# Fitting a minibinder to an XRE family transcriptional regulator

A surface that mixes aromatic rings, charged side chains and exposed backbone poses a chemical problem: a binder must cover the greasy parts without stranding polar groups away from water. Here that surface belongs to an XRE family transcriptional regulator from Mycobacteriales, and the binder is a helical protein of 94 residues. All structures and binding effects described here come from computational prediction, with no laboratory measurement behind them.

Target sequence: MPTRPSQNNPERVAQWEHWRRLVGAKIRELRIARDMTQEALALRSGVTRNVLIDVEHGRRGLLYERLFDIADALDVNVAELLP

Starting binder: HSPAVLAGLSEAARDALEAEFEALQERVFFAVFGDVPYKVMVYIILHSPEFRRNSRRTWDRLALEKDPGRRERLLAGWAAVLRRLVPEARRALQ

Backbone model:
Amino acid sequence: MPTRPSQNNPERVAQWEHWRRLVGAKIRELRIARDMTQEALALRSGVTRNVLIDVEHGRRGLLYERLFDIADALDVNVAELLP
Amino acid sequence: HSPAVLAGLSEAARDALEAEFEALQERVFFAVFGDVPYKVMVYIILHSPEFRRNSRRTWDRLALEKDPGRRERLLAGWAAVLRRLVPEARRALQ
């Protein structure tokens, strides 16, 4: 069975998971600083509340276009969401 | 997402669509960026208008495409765009 390159590189998988957690933590930090609930951010960004909760806890990644929607909802540049 | 992608979907259906597309994105990203430094990938995400526009178009098209073969061709096309952007981003970061 041939394997994909990413499946054979556990360092890349771990780094990807770490990056996901850092992004989620940054979204949470910025949201709390703006006194926003997860529900309010979900409504403003168009990302569902359940997805947003999982993202903030590092349990799920995002489509990268959604980062722009979240940045807009938080009134920040998207670069602030990325480590 | 465009209005066509979100039209008439319940919250649960939107969650399912997001999860499906995130999984497809992960598959393509591992295939394209598996051997690429993170800073190159981040540069493309932050600074490539072509990445942002092509990604949006791909997801909108996938949301409407039911044929598995055509869906794979859409993903392959997206992967090809991303692969082309890698050497440009590497050069910009040197």

Each design makes replacements in the running best, initially the starting binder, and is judged against it.

## Tyrosine 38 to glutamate

Changing tyrosine 38 to glutamate is computed to be neutral, so the starting binder stays. The tyrosine, in helix 2, has no steady target contact. Glutamate touches and hydrogen bonds to the target's Trp19, but the cost of partly burying a charge may cancel that gain.

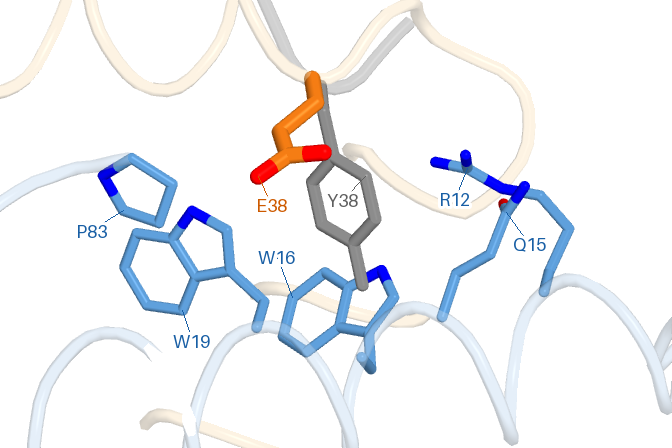
Tyrosine 38 (gray) to glutamate (orange), with target Arg12, Gln15, Trp16 and Trp19 in blue. The close-ups each come from a single predicted structure, whose polar contacts are dashed; the description keeps to bonds found in a majority of the models.

## Tyrosine 38 to phenylalanine

Tyrosine 38 to phenylalanine is computed to be favorable and becomes the running best. Unlike tyrosine, the new ring settles against the target's Arg12, Gln15, Trp16 and Trp19. Without a hydroxyl that needs water or a partner, it is probably easier to bury beside the tryptophans.

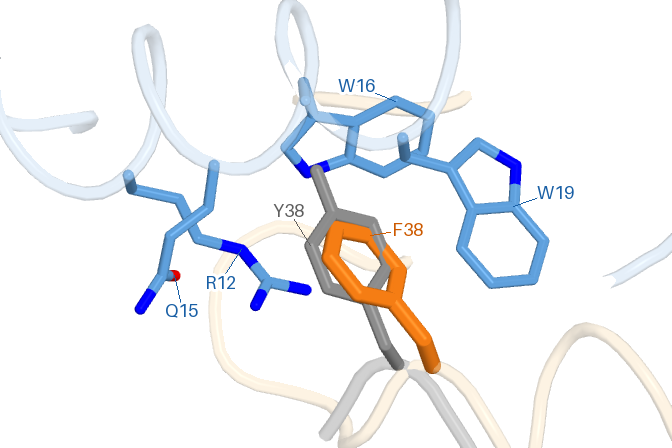
Tyrosine 38 to phenylalanine, with target Arg12, Gln15, Trp16 and Trp19.

## Glutamine 25 to valine, isoleucine 45 to phenylalanine

Together, glutamine 25 to valine and isoleucine 45 to phenylalanine are computed to be strongly unfavorable, and both are dropped. In helix 2, Phe45 adds the target's Leu67 and Leu82 to existing contacts with Tyr64 and Phe68. In helix 1, however, valine forfeits glutamine's hydrogen bonds to the target backbone at Leu62 and Tyr64. Either replacement could contribute to the loss.

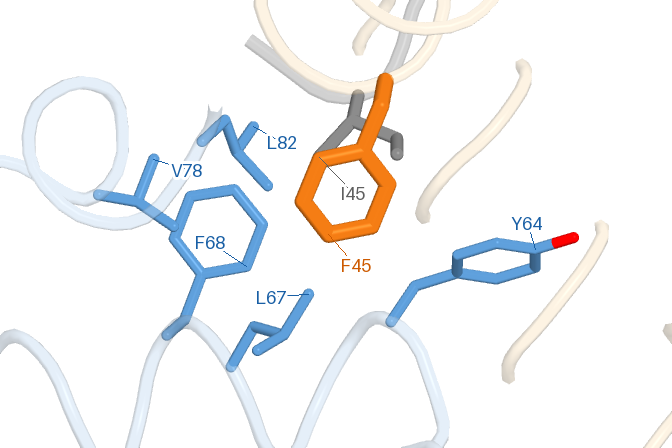
Isoleucine 45 to phenylalanine, with target Tyr64, Leu67, Phe68 and Leu82.

## Histidine 1 to proline, phenylalanine 30 to alanine, phenylalanine 38 to methionine

Combining histidine 1 to proline, phenylalanine 30 to alanine and phenylalanine 38 to methionine makes little computed difference, and none is kept. Pro1 exchanges contact with the target's Leu63 for a backbone hydrogen bond to Arg66, while Ala30 loses target Trp16. Met38 still covers both target tryptophans, so gains and losses may balance.

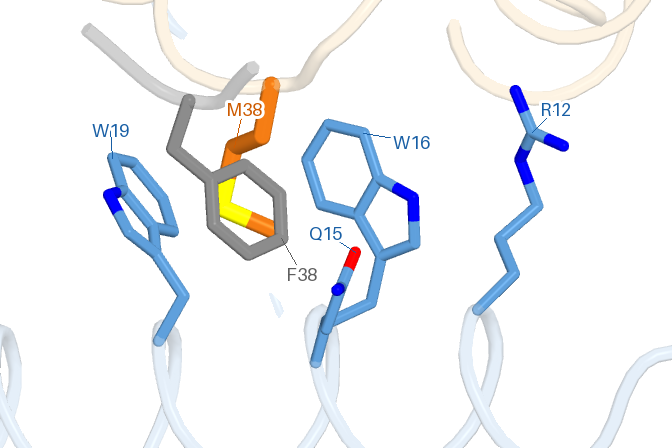
Phenylalanine 38 to methionine, with target Arg12, Gln15, Trp16 and Trp19.

## Phenylalanine 29 to tryptophan, aspartate 35 to glycine, phenylalanine 38 to aspartate

The design with phenylalanine 29 to tryptophan, aspartate 35 to glycine and phenylalanine 38 to aspartate is computed to be highly unfavorable and is set aside. Trp29 gains the target's Tyr64, and loop residue Gly35 makes a backbone hydrogen bond to target Trp16. But Asp38 holds none of phenylalanine's contacts, and the binder shifts. Lost packing at position 38 is one plausible cause.

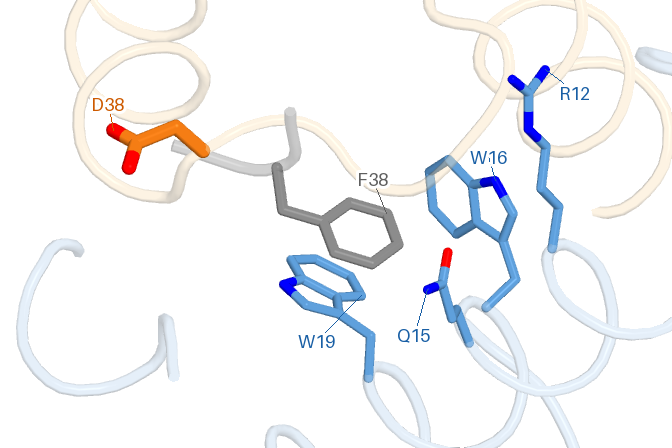
Phenylalanine 38 to aspartate, with target Arg12, Gln15, Trp16 and Trp19.

## Arginine 83 to leucine

Arginine 83 to leucine is computed to be neutral and is not adopted. Neither side chain at this helix 4 position touches the target steadily, which probably explains the indifference.

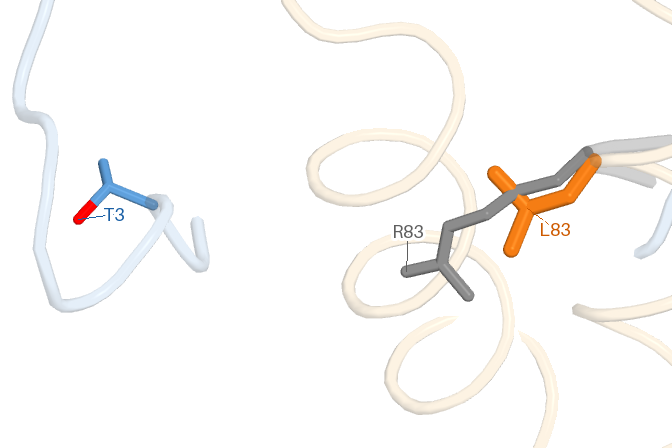
Arginine 83 to leucine, with target Thr3.

## Glutamine 25 to isoleucine, leucine 46 to tryptophan

Pairing glutamine 25 to isoleucine with leucine 46 to tryptophan is computed to be very unfavorable, and the running best stands. The complex cannot be modelled reliably, so the new contacts are unknown. Isoleucine lacks glutamine's hydrogen-bonding amide, and tryptophan may be too bulky where leucine meets the target's Val78, Ala79 and Leu82.

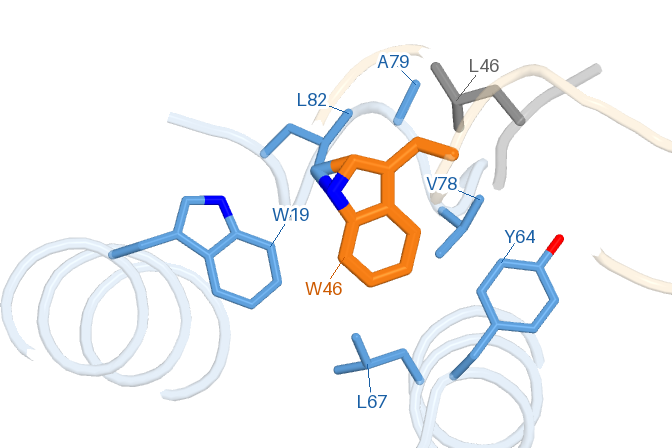
Leucine 46 to tryptophan, with target Val78, Ala79 and Leu82.

## Glutamine 25 to valine

On its own, glutamine 25 to valine is computed to be unfavorable, so glutamine stays. Valine still touches the target's Leu63 but cannot hydrogen bond to the backbone of Leu62 and Tyr64. This suggests that the amide's value lies in satisfying exposed backbone groups, which a hydrocarbon side chain cannot do.

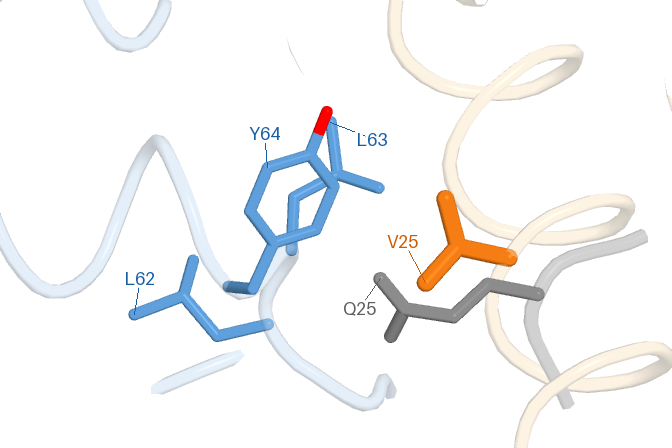
Glutamine 25 to valine, with target Leu62, Leu63 and Tyr64.

## Glutamate 22 to alanine

Trimming glutamate 22 to alanine has little computed effect, leaving the running best unchanged. This helix 1 position loses the target's Gly61 but retains Leu62, so the carboxylate appears to add little here.

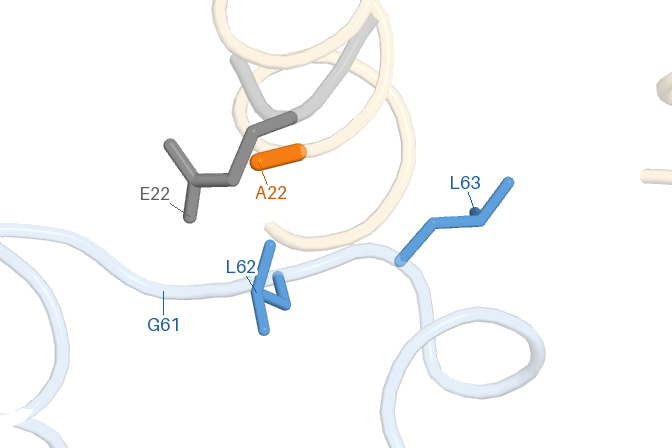
Glutamate 22 to alanine, with target Gly61, Leu62 and Leu63.

## Arginine 52 to methionine

In helix 3, arginine 52 to methionine is computed to be neutral and is not kept. Both side chains lie against the target's Phe68, and methionine also reaches Glu65. A long, flexible chain seems sufficient, charged or not.

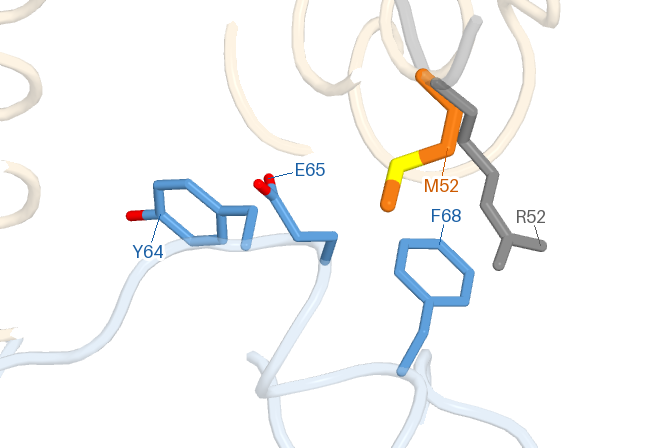
Arginine 52 to methionine, with target Tyr64, Glu65 and Phe68.

## Glutamate 18 to tryptophan, glutamate 22 to tyrosine, phenylalanine 38 to aspartate

Glutamate 18 to tryptophan, glutamate 22 to tyrosine and phenylalanine 38 to aspartate are jointly computed to be strongly unfavorable and are discarded. Trp18 gains packing but gives up a salt bridge to the target's Arg66, while Tyr22 keeps the same neighbors. Asp38 pairs with target Arg12 yet abandons both tryptophans. The new salt bridge apparently cannot repay the combined losses.

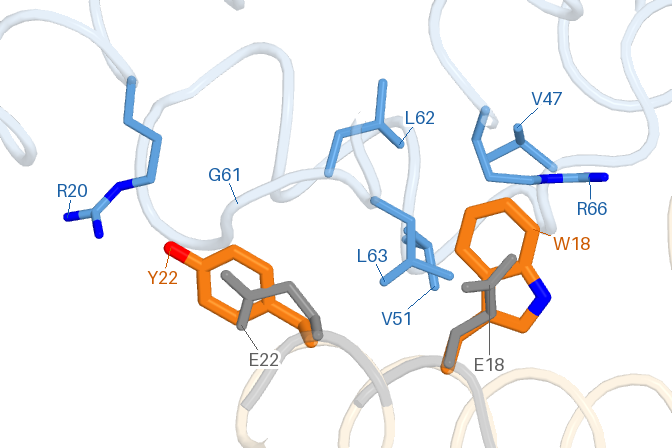
Glutamate 18 to tryptophan and glutamate 22 to tyrosine, with target Val47, Val51, Gly61, Leu62 and Arg66.

## Phenylalanine 29 to glutamine

Changing phenylalanine 29 to glutamine is computed to be favorable and is carried forward. This helix 1 residue still rests on the target's Trp16 and now hydrogen bonds to Tyr64. Glutamine likely suits the spot because its methylene groups can pack while its amide supplies a polar partner.

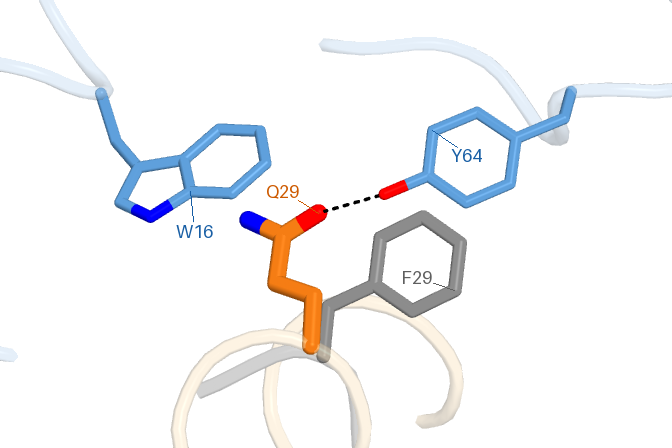
Phenylalanine 29 to glutamine, with target Trp16 and Tyr64.

## Leucine 46 to histidine

Leucine 46 to histidine is computed to be highly unfavorable, so leucine remains. No dependable binding arrangement emerges, leaving no new contacts to inspect. A polar ring is presumably a poor match for the target's nonpolar Val78, Ala79 and Leu82.

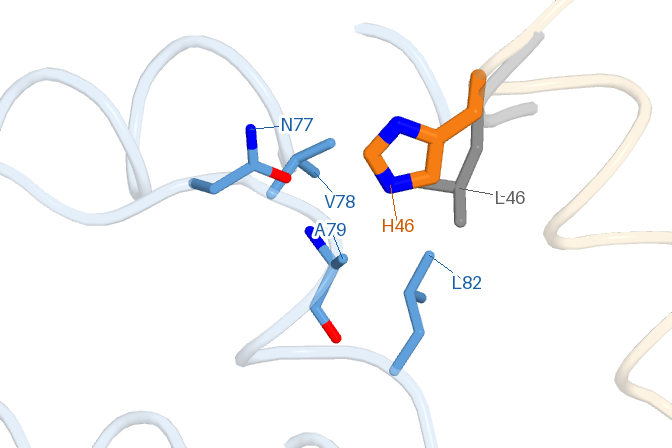
Leucine 46 to histidine, overlaid on the earlier design's pose, with target Val78, Ala79 and Leu82.

## Histidine 1 to proline, phenylalanine 38 to valine

Histidine 1 to proline with phenylalanine 38 to valine is computed to be favorable, giving a new running best. Where histidine only grazes the target, Pro1 makes a backbone hydrogen bond to its Arg66. Val38 retains target Gln15, Trp16 and Trp19 but releases Arg12, which forms a salt bridge with binder Asp35. Neither replacement can be credited alone.

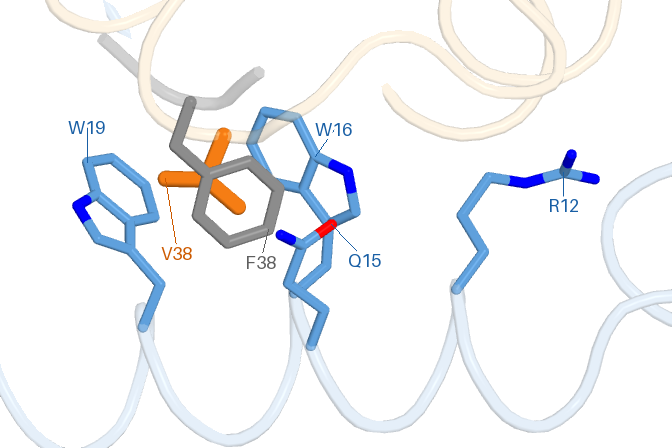
Phenylalanine 38 to valine, with target Arg12, Gln15, Trp16 and Trp19.

## Valine 38 to phenylalanine, leucine 46 to valine, serine 55 to threonine

As a set, valine 38 to phenylalanine, leucine 46 to valine and serine 55 to threonine are computed to be favorable, and all enter the running best. Phe38 regains the target's Arg12, and Thr55 rests against target Glu65, which serine only brushes. The smaller Val46 keeps just Ala79 of leucine's target partners, so the overall gain may conceal a local cost.

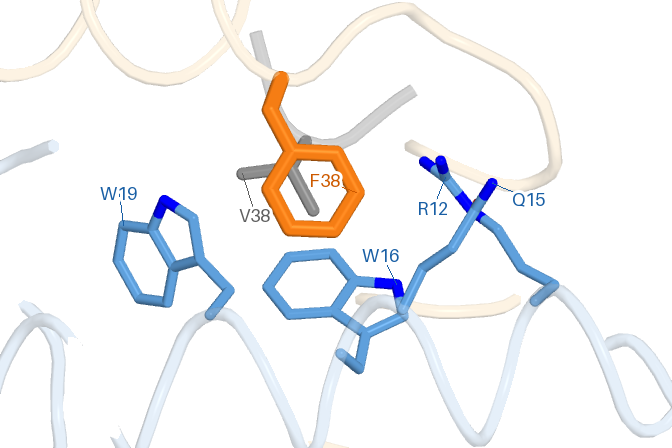
Valine 38 to phenylalanine, with target Arg12, Gln15, Trp16 and Trp19.

## Glutamate 72 to isoleucine, leucine 75 to isoleucine

The computed effect of glutamate 72 to isoleucine plus leucine 75 to isoleucine is neutral, and neither is retained. Both helix 4 positions lack lasting target contacts before and after.

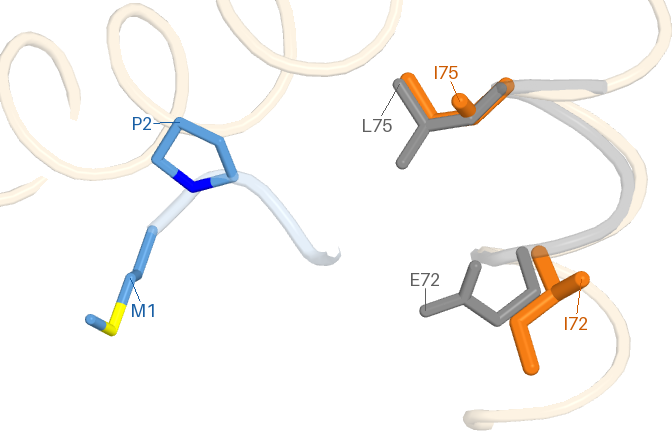
Glutamate 72 to isoleucine and leucine 75 to isoleucine, with target Met1 and Pro2.

## Phenylalanine 38 to tyrosine

Phenylalanine 38 to tyrosine is computed to be unfavorable, so phenylalanine stays. Tyrosine holds the target's Trp19 but loses Arg12, Gln15 and Trp16. As in the starting binder, the hydroxyl seems to keep the ring from seating fully.

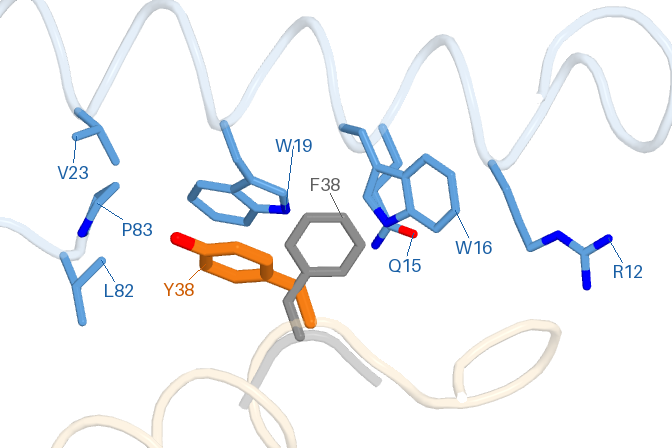
Phenylalanine 38 to tyrosine, with target Arg12, Gln15, Trp16 and Trp19.

## Glutamate 18 to phenylalanine, arginine 27 to lysine

Glutamate 18 to phenylalanine alongside arginine 27 to lysine is computed to be unfavorable, and both are left behind. Phe18 loses the salt bridge to the target's Arg66 and only skims the surface, while Lys27 loses target Met1. The missing charge pair is a likely cause, though it is not tested separately.

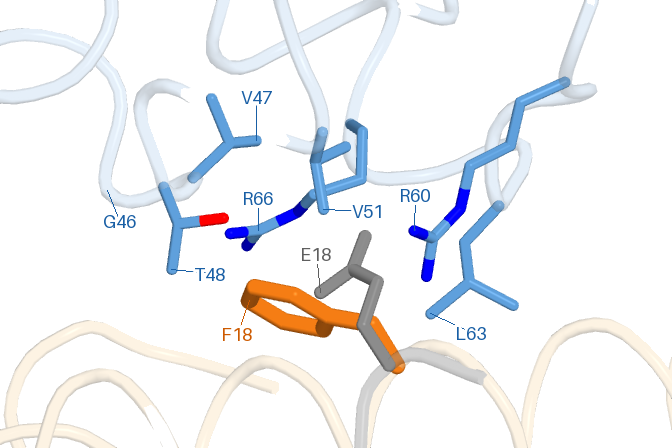
Glutamate 18 to phenylalanine, with target Val51, Leu63 and Arg66.

## What this target asks of a binder

The overall best design carries histidine 1 to proline, phenylalanine 29 to glutamine, tyrosine 38 to phenylalanine, leucine 46 to valine and serine 55 to threonine. It is computed to be far more favorable than the start, with a confidently predicted interface.

Final binder: PSPAVLAGLSEAARDALEAEFEALQERVQFAVFGDVPFKVMVYIIVHSPEFRRNTRRTWDRLALEKDPGRRERLLAGWAAVLRRLVPEARRALQ

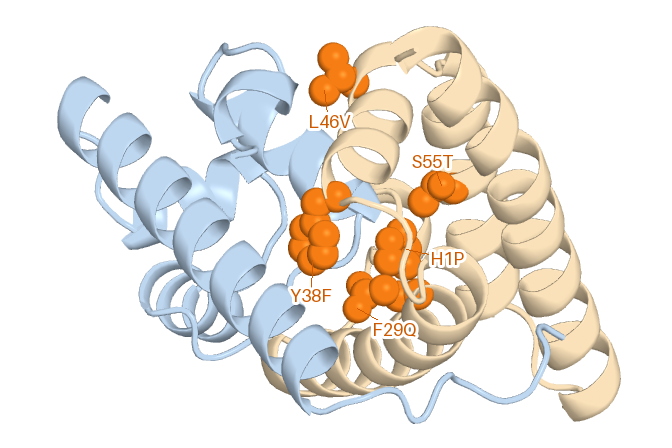
The final complex, with the target pale blue, the binder pale orange and side chains that differ from the start as orange spheres.

The predictions favor a nonpolar side chain at binder position 38, against the target's Trp16 and Trp19. Phenylalanine has the clearest support, while valine and methionine are accommodated in combinations. They also favor glutamine at binder position 25, for the target backbone at Leu62 and Tyr64, and at position 29, for a further hydrogen bond to Tyr64. In helix 2, the preferred designs keep Ile45 on the hydrophobic surface around target Phe68, with leucine or valine at position 46. They also retain Glu18 opposite target Arg66.

The predictions argue against tyrosine at binder position 38, valine at 25 and histidine at 46. With less certainty, because these replacements come only in combinations, they also discourage aspartate at 38, isoleucine at 25, phenylalanine at 45, tryptophan at 46 and aromatic rings at 18.